The target is a core-binding (CB) domain-containing protein from Mycobacterium.

Target sequence: MSRISTIHITGPPTAFGAYSRAWVEQRPISGSTRAPYRRLLTEHILPTFAALSVSDISAEAVAIWHADTAPSTPVTRIHAYALLRSIMQDALDRNLIEFNPCARLRM

Starting antibody Fv, with heavy chain (HC) and light chain (LC) each numbered sequentially: VH: EVQLQQSGAELVRPGSSVKISCKGSGYPFKKYAMNWVKQRPGQGLEWIGQIIPLIGKINYNGKFKGKATLTADKSSSTAYMQLSSLTSEDSAVYFCASVGYSYDDIRDFWGQGTSVTVSS VL: DIVLTQSPASLTVSLGQRATISCRASESVYEGGENFLHWYQQKPGQPPKLLIYRASNLESGIPARFSGSGSRTDFTLTINPVEADDVATYYCQQTYGYPLTFGGGTKLEIK

Here is the predicted structure of the unmutated complex.
Amino acid sequence: MSRISTIHITGPPTAFGAYSRAWVEQRPISGSTRAPYRRLLTEHILPTFAALSVSDISAEAVAIWHADTAPSTPVTRIHAYALLRSIMQDALDRNLIEFNPCARLRM
Amino acid sequence: EVQLQQSGAELVRPGSSVKISCKGSGYPFKKYAMNWVKQRPGQGLEWIGQIIPLIGKINYNGKFKGKATLTADKSSSTAYMQLSSLTSEDSAVYFCASVGYSYDDIRDFWGQGTSVTVSS
Amino acid sequence: DIVLTQSPASLTVSLGQRATISCRASESVYEGGENFLHWYQQKPGQPPKLLIYRASNLESGIPARFSGSGSRTDFTLTINPVEADDVATYYCQQTYGYPLTFGGGTKLEIK
Repeated sequence: MSRISTIHITGPPTAFGAYSRAWVEQRPISGSTRAPYRRLLTEHILPTFAALSVSDISAEAVAIWHADTAPSTPVTRIHAYALLRSIMQDALDRNLIEFNPCARLRM
Repeated sequence: EVQLQQSGAELVRPGSSVKISCKGSGYPFKKYAMNWVKQRPGQGLEWIGQIIPLIGKINYNGKFKGKATLTADKSSSTAYMQLSSLTSEDSAVYFCASVGYSYDDIRDFWGQGTSVTVSS
Repeated sequence: DIVLTQSPASLTVSLGQRATISCRASESVYEGGENFLHWYQQKPGQPPKLLIYRASNLESGIPARFSGSGSRTDFTLTINPVEADDVATYYCQQTYGYPLTFGGGTKLEIK
């Protein structure tokens, strides 16, 4: 298991834009699998969350965002939520946050 | 065709408040952070804070907490900044900006600036 | 706060010469293979205009004589060759940590 060498708990909060991009680019997946993640990030997740620190993303913010995301394409909404949840789970596993803000939503 | 249209210049007295506006058009206003930046005459740029209208999240530079209050009206695509308890230190040009350098979303949209002059 | 220190504060060059502007960050702005350090140009009476994003990427519509380099804490904006239209103040900005911060600026003048 790769150990993250830096945990930014005590320094300036890690921006979600930087964190999420690093997460998508560092996954051991093919380019054809990575491309949908890049599109979901760019089109649906980053507009709202890129400027927040990872630790500032609340369950309430996620719920509001989810309700507004891709209203005419429910499959896209499901995939965008699942991607955000996976990224935030990684942040939880790295001790950057205390709980996953995506854990409360029903899909 | 993205435009950020700011309200006009303000001449105000010390101790008063002023509220300036920034109307966004040509893009999904509520989804993107709106930033506010201060520039005193002949000086550099200071980030005041940002608001993300969709989720109502506001991040302030601690230097401007208590001085600036950020709000947004999603239905009119307009962001507001109120400056309170004005002093001569608040005389500046204030910019709104929708900027982003995340991943493939490069945004560099600035309002024209609103001059605020505080005079006794 | 991440402090960005620009040098020099002002710079006078002849047309056709190279201008080099430095920005040093008090903490690394590097994450995930990217540097969250950007360069702006501002002319009098105008809002800032993005030149370079994430250290070295040239913004659309900006002439190739502008370039950015550096990583983590030490960054450089290079203008080569300098043209008359480049008379402006140049700022670095970081978006790695909050509060977002700008460098103090470098005023470029032509001899």

All structures and binding effects here are computed rather than measured, and they may be mistaken.

## Round 1: Charges for tyrosines

The edits are HC Y32K, HC I55L, LC Y96D and LC Y98E. HC Y32 rests on target P47, and HC I55 on target T48, A61 and I64. LC Y96 grazes target residues 13–15, while LC Y98 packs against target A51 and L52 and hydrogen-bonds to their backbone.

By the model, this variant is far less likely to bind. It has no reliable pose, perhaps because the new charges face largely nonpolar surfaces.

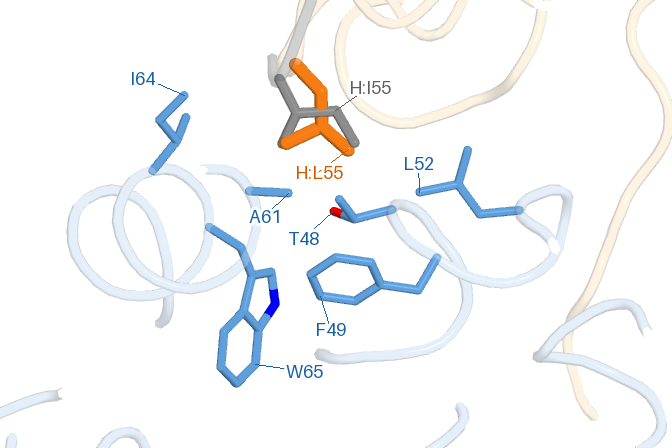
HC I55L near target T48, A61 and I64, with the old side chain gray, the new one orange and target residues blue. In every panel, a dashed line is a polar contact in that particular model; the text follows the consensus of the predictions, so the two can differ.

## Round 2: HC I55E and Y103W

HC I55E acidifies the contact with target T48, A61 and I64. HC Y103W enlarges a CDR-H3 tyrosine that packs on target R21, E25 and R38 and hydrogen-bonds to R21 and E25.

Binding becomes much less likely in the model, and no dependable pose emerges. Burying glutamate or losing the tyrosine hydroxyl could each be responsible.

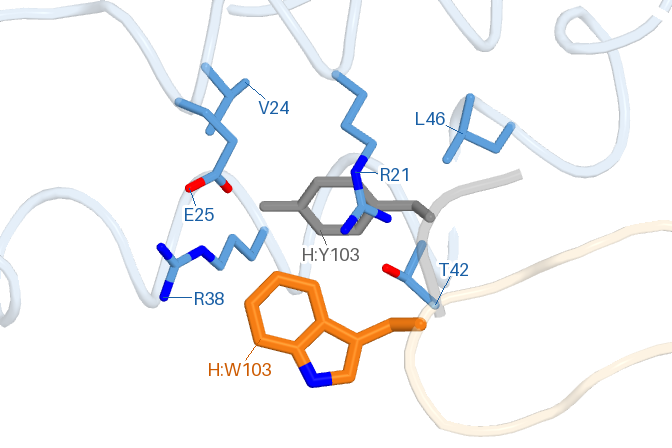
HC Y103W laid onto the parent's pose, near target R21, E25 and R38.

## Round 3: Mostly the light chain

HC K30T removes a salt bridge to target D68. In CDR-L1, LC E31Q changes a residue touching target A18, and LC G32Y one that skims target A22 and Q26. LC L100W replaces a leucine with no stable contact.

The model finds this design more likely to bind, and it becomes the parent sequence. LC Q31 hydrogen-bonds to the backbone of target P13 and A15, and LC Y32 covers target T14, A18, Y19 and A22. HC T30 and LC W100 make no lasting contact, so the gain probably comes from CDR-L1.

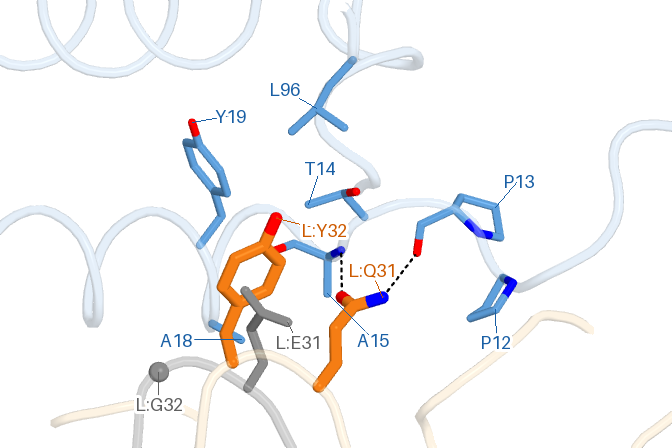
LC E31Q and G32Y beside target P13, T14, A15, A18 and Y19.

## Round 4: Three HC edits and LC Y32F

HC L54R replaces a contact with target I64 and D68, and HC S102V a light touch on target R21, L46 and A50. HC Y103D removes a ring now hydrogen-bonded to target E25 and R38. LC Y32F takes the hydroxyl off the newly added tyrosine.

Predicted chances of binding fall sharply, with no trustworthy pose. One suspect is HC D103, which is short and could repel target E25.

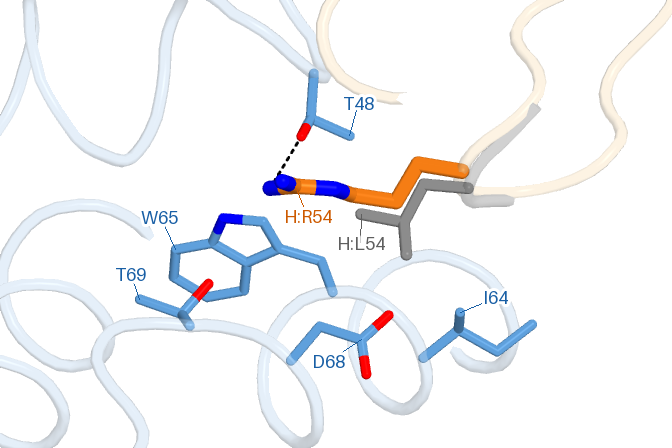
HC L54R near target I64, W65 and D68.

## Round 5: Aromatics and a glycine

HC K31Y changes a lysine that brushes target P47, T48 and D68. HC Y32F and LC Y96F alter rings on target P47 and P12, respectively. HC K57G removes packing on target L52 and D56.

The result is far less likely to bind, according to the model. It finds no settled pose, so there are no contacts to explain the loss.

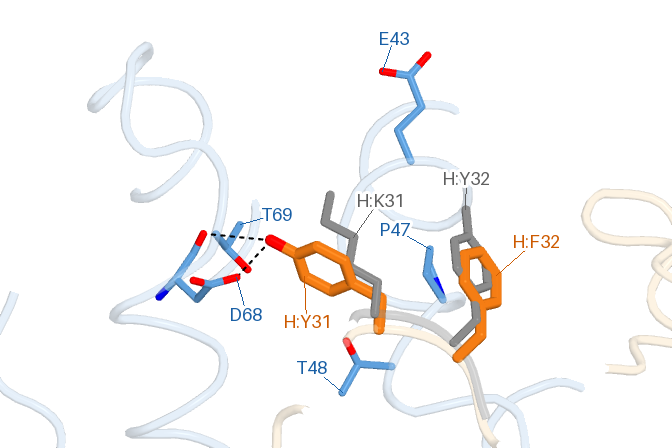
HC K31Y and Y32F near target E43, P47 and T48.

## Round 6: HC Y103N and LC Y32I

HC Y103N shortens the residue spanning target R21, E25, R38 and L46. LC Y32I replaces the ring over target T14, A18, Y19 and A22.

The model rates binding much less likely. LC I32 still reaches target Y19 and A22, but HC N103 holds no steady contact. Asparagine can hydrogen-bond, yet seems too short to stand in for this tyrosine.

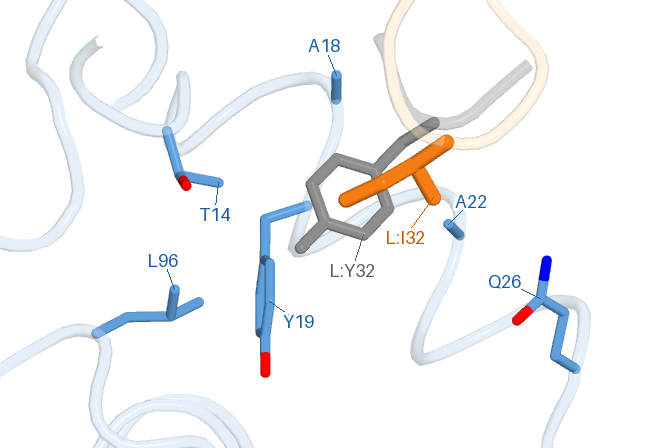
LC Y32I near target T14, A18, Y19 and A22.

## Round 7: LC Q31E and Y32G

LC Q31E and Y32G restore the starting CDR-L1, removing the hydrogen bonds to target P13 and A15 and the ring against target A18 and Y19.

This reversal is far less likely to bind in the model and lacks a reliable pose. HC T30 and LC W100 are still present, which supports crediting the CDR-L1 pair in round 3, though it does not separate the two.

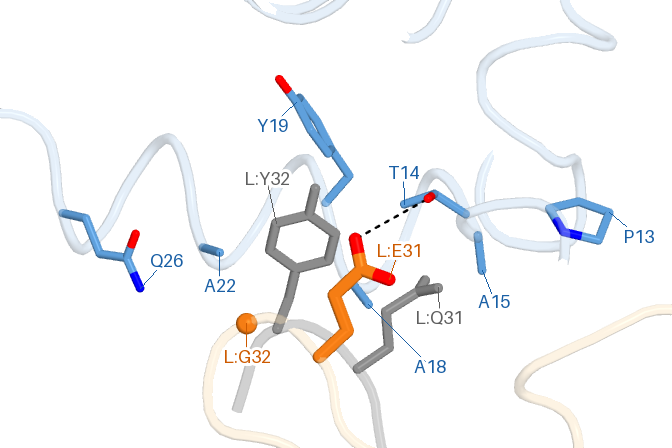
LC Q31E and Y32G near target P13, A15, A18 and Y19.

## Round 8: Two methionines

HC I55M changes the contact with target T48 and A61, and LC Y32M the one with target T14, A18, Y19 and A22.

Again the modelled likelihood of binding drops steeply, and the pose is uncertain. Methionine is hydrophobic, but its flexible chain may fit less well than a branched or rigid one.

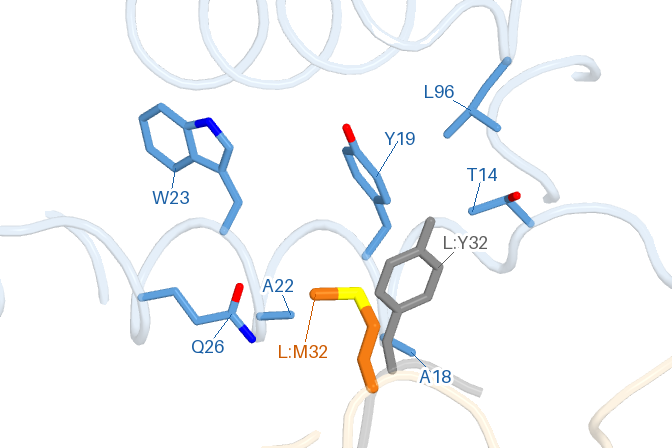
LC Y32M laid onto the parent's pose, near target A18, Y19 and A22.

## Round 9: HC Y32A and LC Y98F

HC Y32A removes the ring on target P47. LC Y98F removes a hydroxyl from the residue hydrogen-bonded to the backbone of target A51.

By the model, the pair is far more likely to bind, and it becomes the parent sequence. Both new residues only graze the target. However, HC K31 now packs on target P47 and hydrogen-bonds to the backbone of target E43, while HC L54 trades target I64 for T48. Trimming may let the neighbors settle better, although neither edit is tested alone.

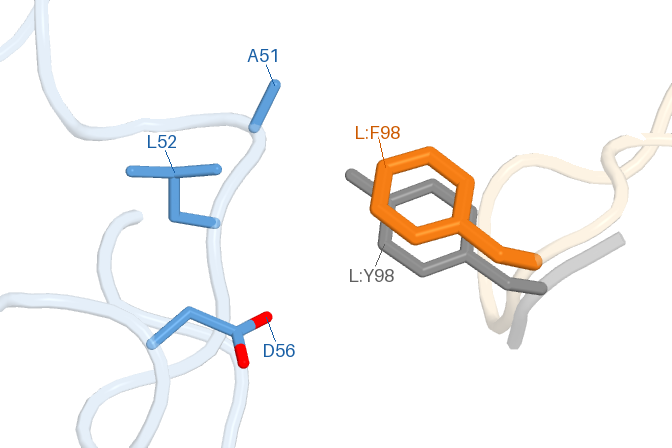
LC Y98F beside target A51, L52 and D56.

## Round 10: HC S102M and LC Y96E

HC S102M lengthens a serine sitting against target T42. LC Y96E replaces the ring on target P12.

The model makes this variant much less likely to bind. LC E96 still touches target P12, but HC M102 scarcely meets the target, and the HC K31 bond to target E43 disappears. Methionine may be too bulky here, or glutamate a poor partner for proline.

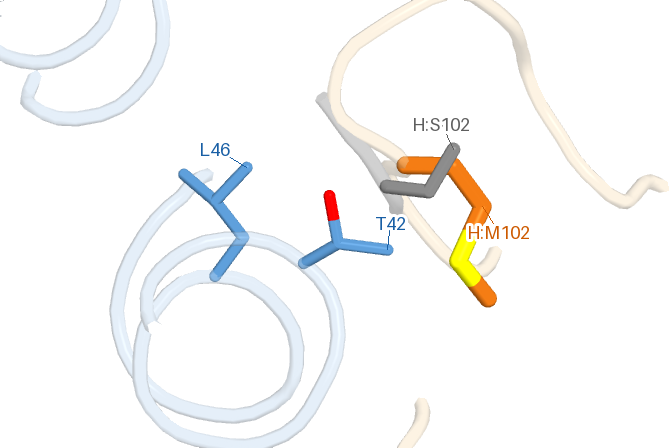
HC S102M near target T42 and L46.

## Round 11: CDR-H2 and two other sites

HC I52Q alters packing on target T48 and L52, and HC L54F packing on target T48, W65 and D68. HC A32N changes a faint contact with target P47, and LC Y96G strips the ring from target P12.

Binding is far less likely, the model says, and the pose shifts. HC Q52 keeps only target L52, HC F54 lies on target T48, A61 and I64, and HC I55 moves to target L52 and D56. HC N32 and LC G96 hardly engage. The larger phenylalanine may be displacing its neighbor.

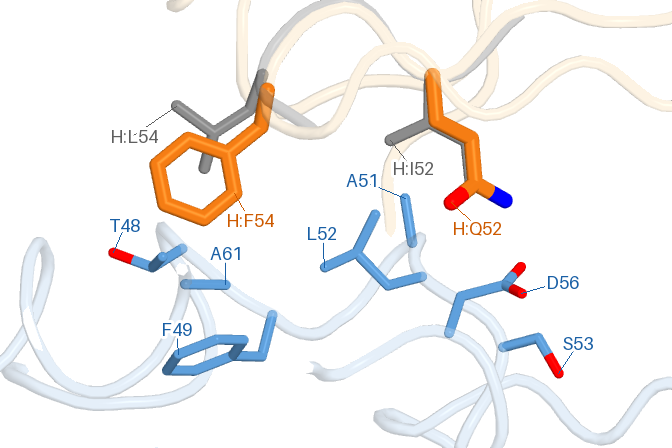
HC L54F and I52Q near target T48, L52 and A61, with the old binder laid onto the new pose.

## Round 12: Two edits per chain

HC I52V shortens the contact with target T48 and L52, and HC Y101F changes a ring on target L46, A50 and A51. LC F36E replaces packing on target A15 and A18, while LC Y96W enlarges the ring on target P12.

This design is less likely to bind, by the model. LC E36 gains a salt bridge to target R21 and LC W96 stays on P12. But HC V52 retains only target T48, HC F101 only target A51, and CDR-H3 lets go of target T42. The salt bridge apparently cannot offset these losses.

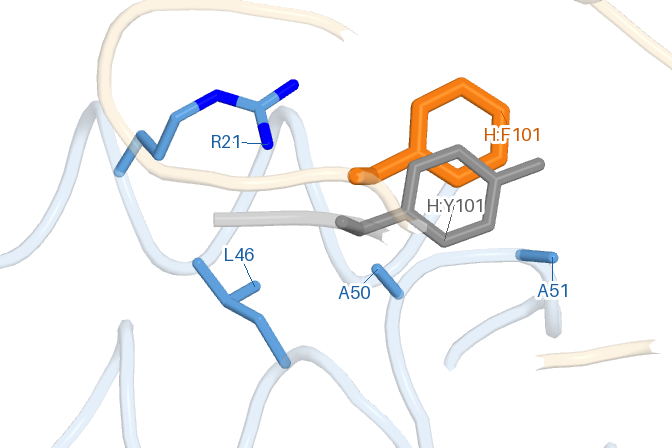
HC Y101F near target L46, A50 and A51.

## Round 13: LC Y32I and R54K

LC Y32I again replaces the ring on target T14, A18, Y19 and A22. LC R54K swaps one positive charge for another near target R21.

The predicted likelihood of binding is about unchanged, and the parent sequence stays. LC I32 packs on target A18 and Y19, and the like charges remain close. Isoleucine seems tolerable in this parent, which points to HC Y103N as the main problem in round 6.

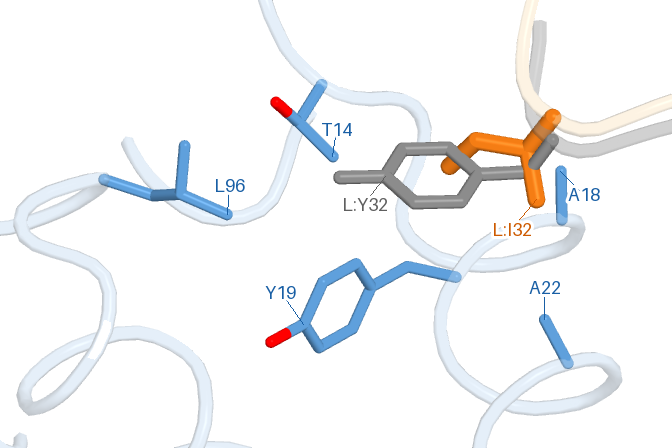
LC Y32I beside target T14, A18, Y19 and A22.

## Round 14: HC I52V and S102T

HC I52V trims the residue on target T48 and L52, and HC S102T adds a methyl group at the contact with target T42.

The model sees this variant as about as likely to bind, so it is not kept. HC V52 holds target T48 and HC T102 holds T42. Both sites appear to accept modest changes, suggesting that round 12's loss involved its other edits.

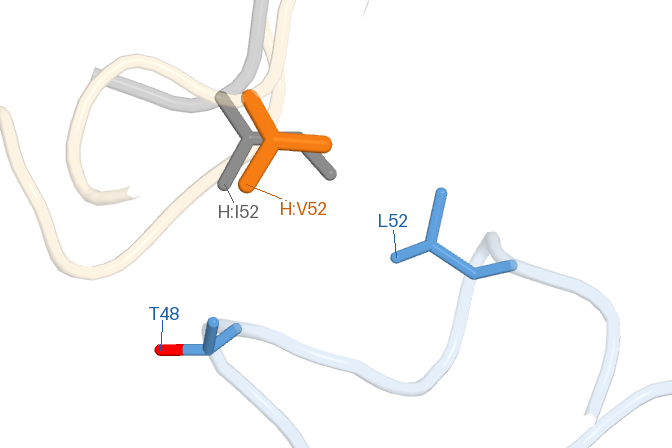
HC I52V beside target T48 and L52.

## Round 15: HC S102P and Y103K

HC S102P changes the serine on target T42. HC Y103K replaces a tyrosine that now packs on target R21, V24, E25, R38 and L41 and hydrogen-bonds to R21, E25 and T42.

In the model, binding becomes far less likely. Neither new residue maintains a contact. Proline may distort the loop, and lysine lacks the ring's broad face.

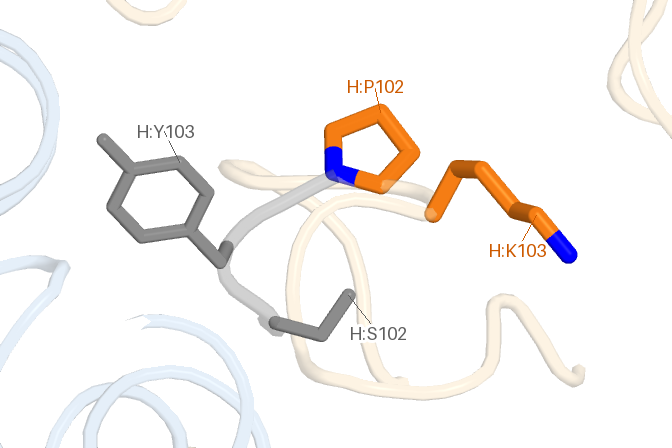
HC Y103K and S102P, with the old binder laid onto the new pose and no target residue close enough to draw.

## Round 16: Valine, threonine and two serines

HC I52V and S102T return at the contacts with target T48, L52 and T42. LC F36S removes the ring on target A15 and A18, and LC N57S changes a residue with no stable contact.

The design is roughly as likely to bind as the parent sequence, by the model, and is set aside. HC V52 and T102 keep their partners, neither serine engages, and HC K57 gains a salt bridge to target D56. The LC F36 ring looks dispensable in this combination.

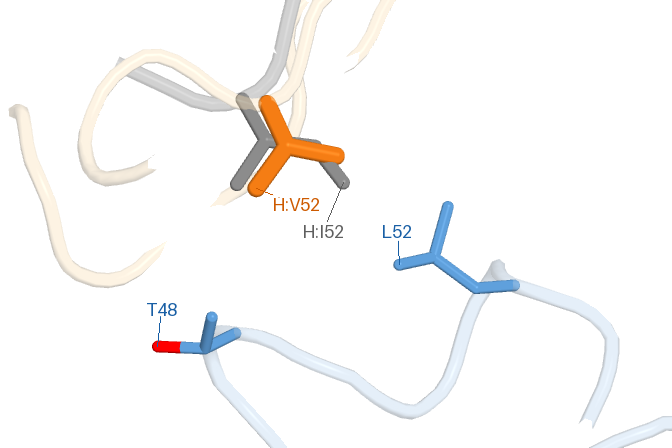
HC I52V near target T48 and L52.

## Round 17: HC A33V and G100K

HC A33V in CDR-H1 and HC G100K in CDR-H3 enlarge residues that have no steady contact with the target.

The model judges this design more likely to bind, and both edits are kept. HC V33 just brushes target P47 and A51, and HC K100 makes no lasting contact. Elsewhere, HC I55 gains target W65, and framework residue HC K74 forms a salt bridge with target D68. The benefit may be indirect, through loop positioning.

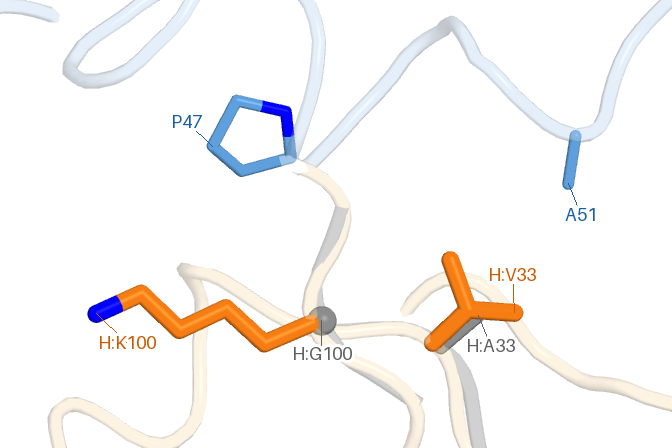
HC A33V and G100K, shown with target P47 and A51.

## What this target wants

The best design combines rounds 3, 9 and 17. By the model, it is far more likely to bind than the start, and its interface is predicted with confidence.

Final sequence: VH: EVQLQQSGAELVRPGSSVKISCKGSGYPFTKAVMNWVKQRPGQGLEWIGQIIPLIGKINYNGKFKGKATLTADKSSSTAYMQLSSLTSEDSAVYFCASVKYSYDDIRDFWGQGTSVTVSS VL: DIVLTQSPASLTVSLGQRATISCRASESVYQYGENFLHWYQQKPGQPPKLLIYRASNLESGIPARFSGSGSRTDFTLTINPVEADDVATYYCQQTYGFPWTFGGGTKLEIK

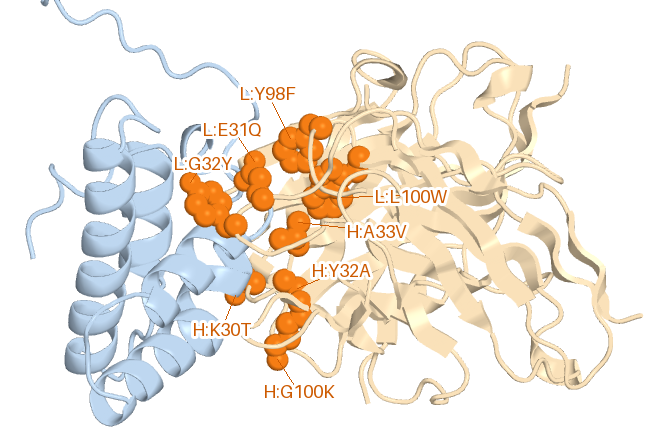
The whole final complex, with the target pale blue, the binder pale orange and side chains that differ from the start as orange spheres.

The predictions favor tyrosine at HC 103, packing among target R21, V24, E25, R38 and L41 while hydrogen-bonding to E25. Every variant replacing it fares far worse, though each carries other edits too. Beside it, they favor a small serine or threonine at HC 102 against target T42, and HC Y101 over target L46, A50 and A51.

In CDR-H2, they favor aliphatic side chains at HC 52, 54 and 55 for the patch around target T48, L52, A61, I64 and W65. In CDR-L1, they favor glutamine at LC 31 for the backbone of target P13 and A15, with tyrosine, or possibly isoleucine, at LC 32 against target A18 and Y19. Alanine at HC 32, paired with phenylalanine at LC 98, seems to help HC K31 reach target E43 and P47.

Charges in the final model have nearby partners, such as HC K74 with target D68 and LC E34 with target R21. The predictions argue against putting charge on the nonpolar patches, bulk or proline at HC 102, and trading broad packing for a salt bridge.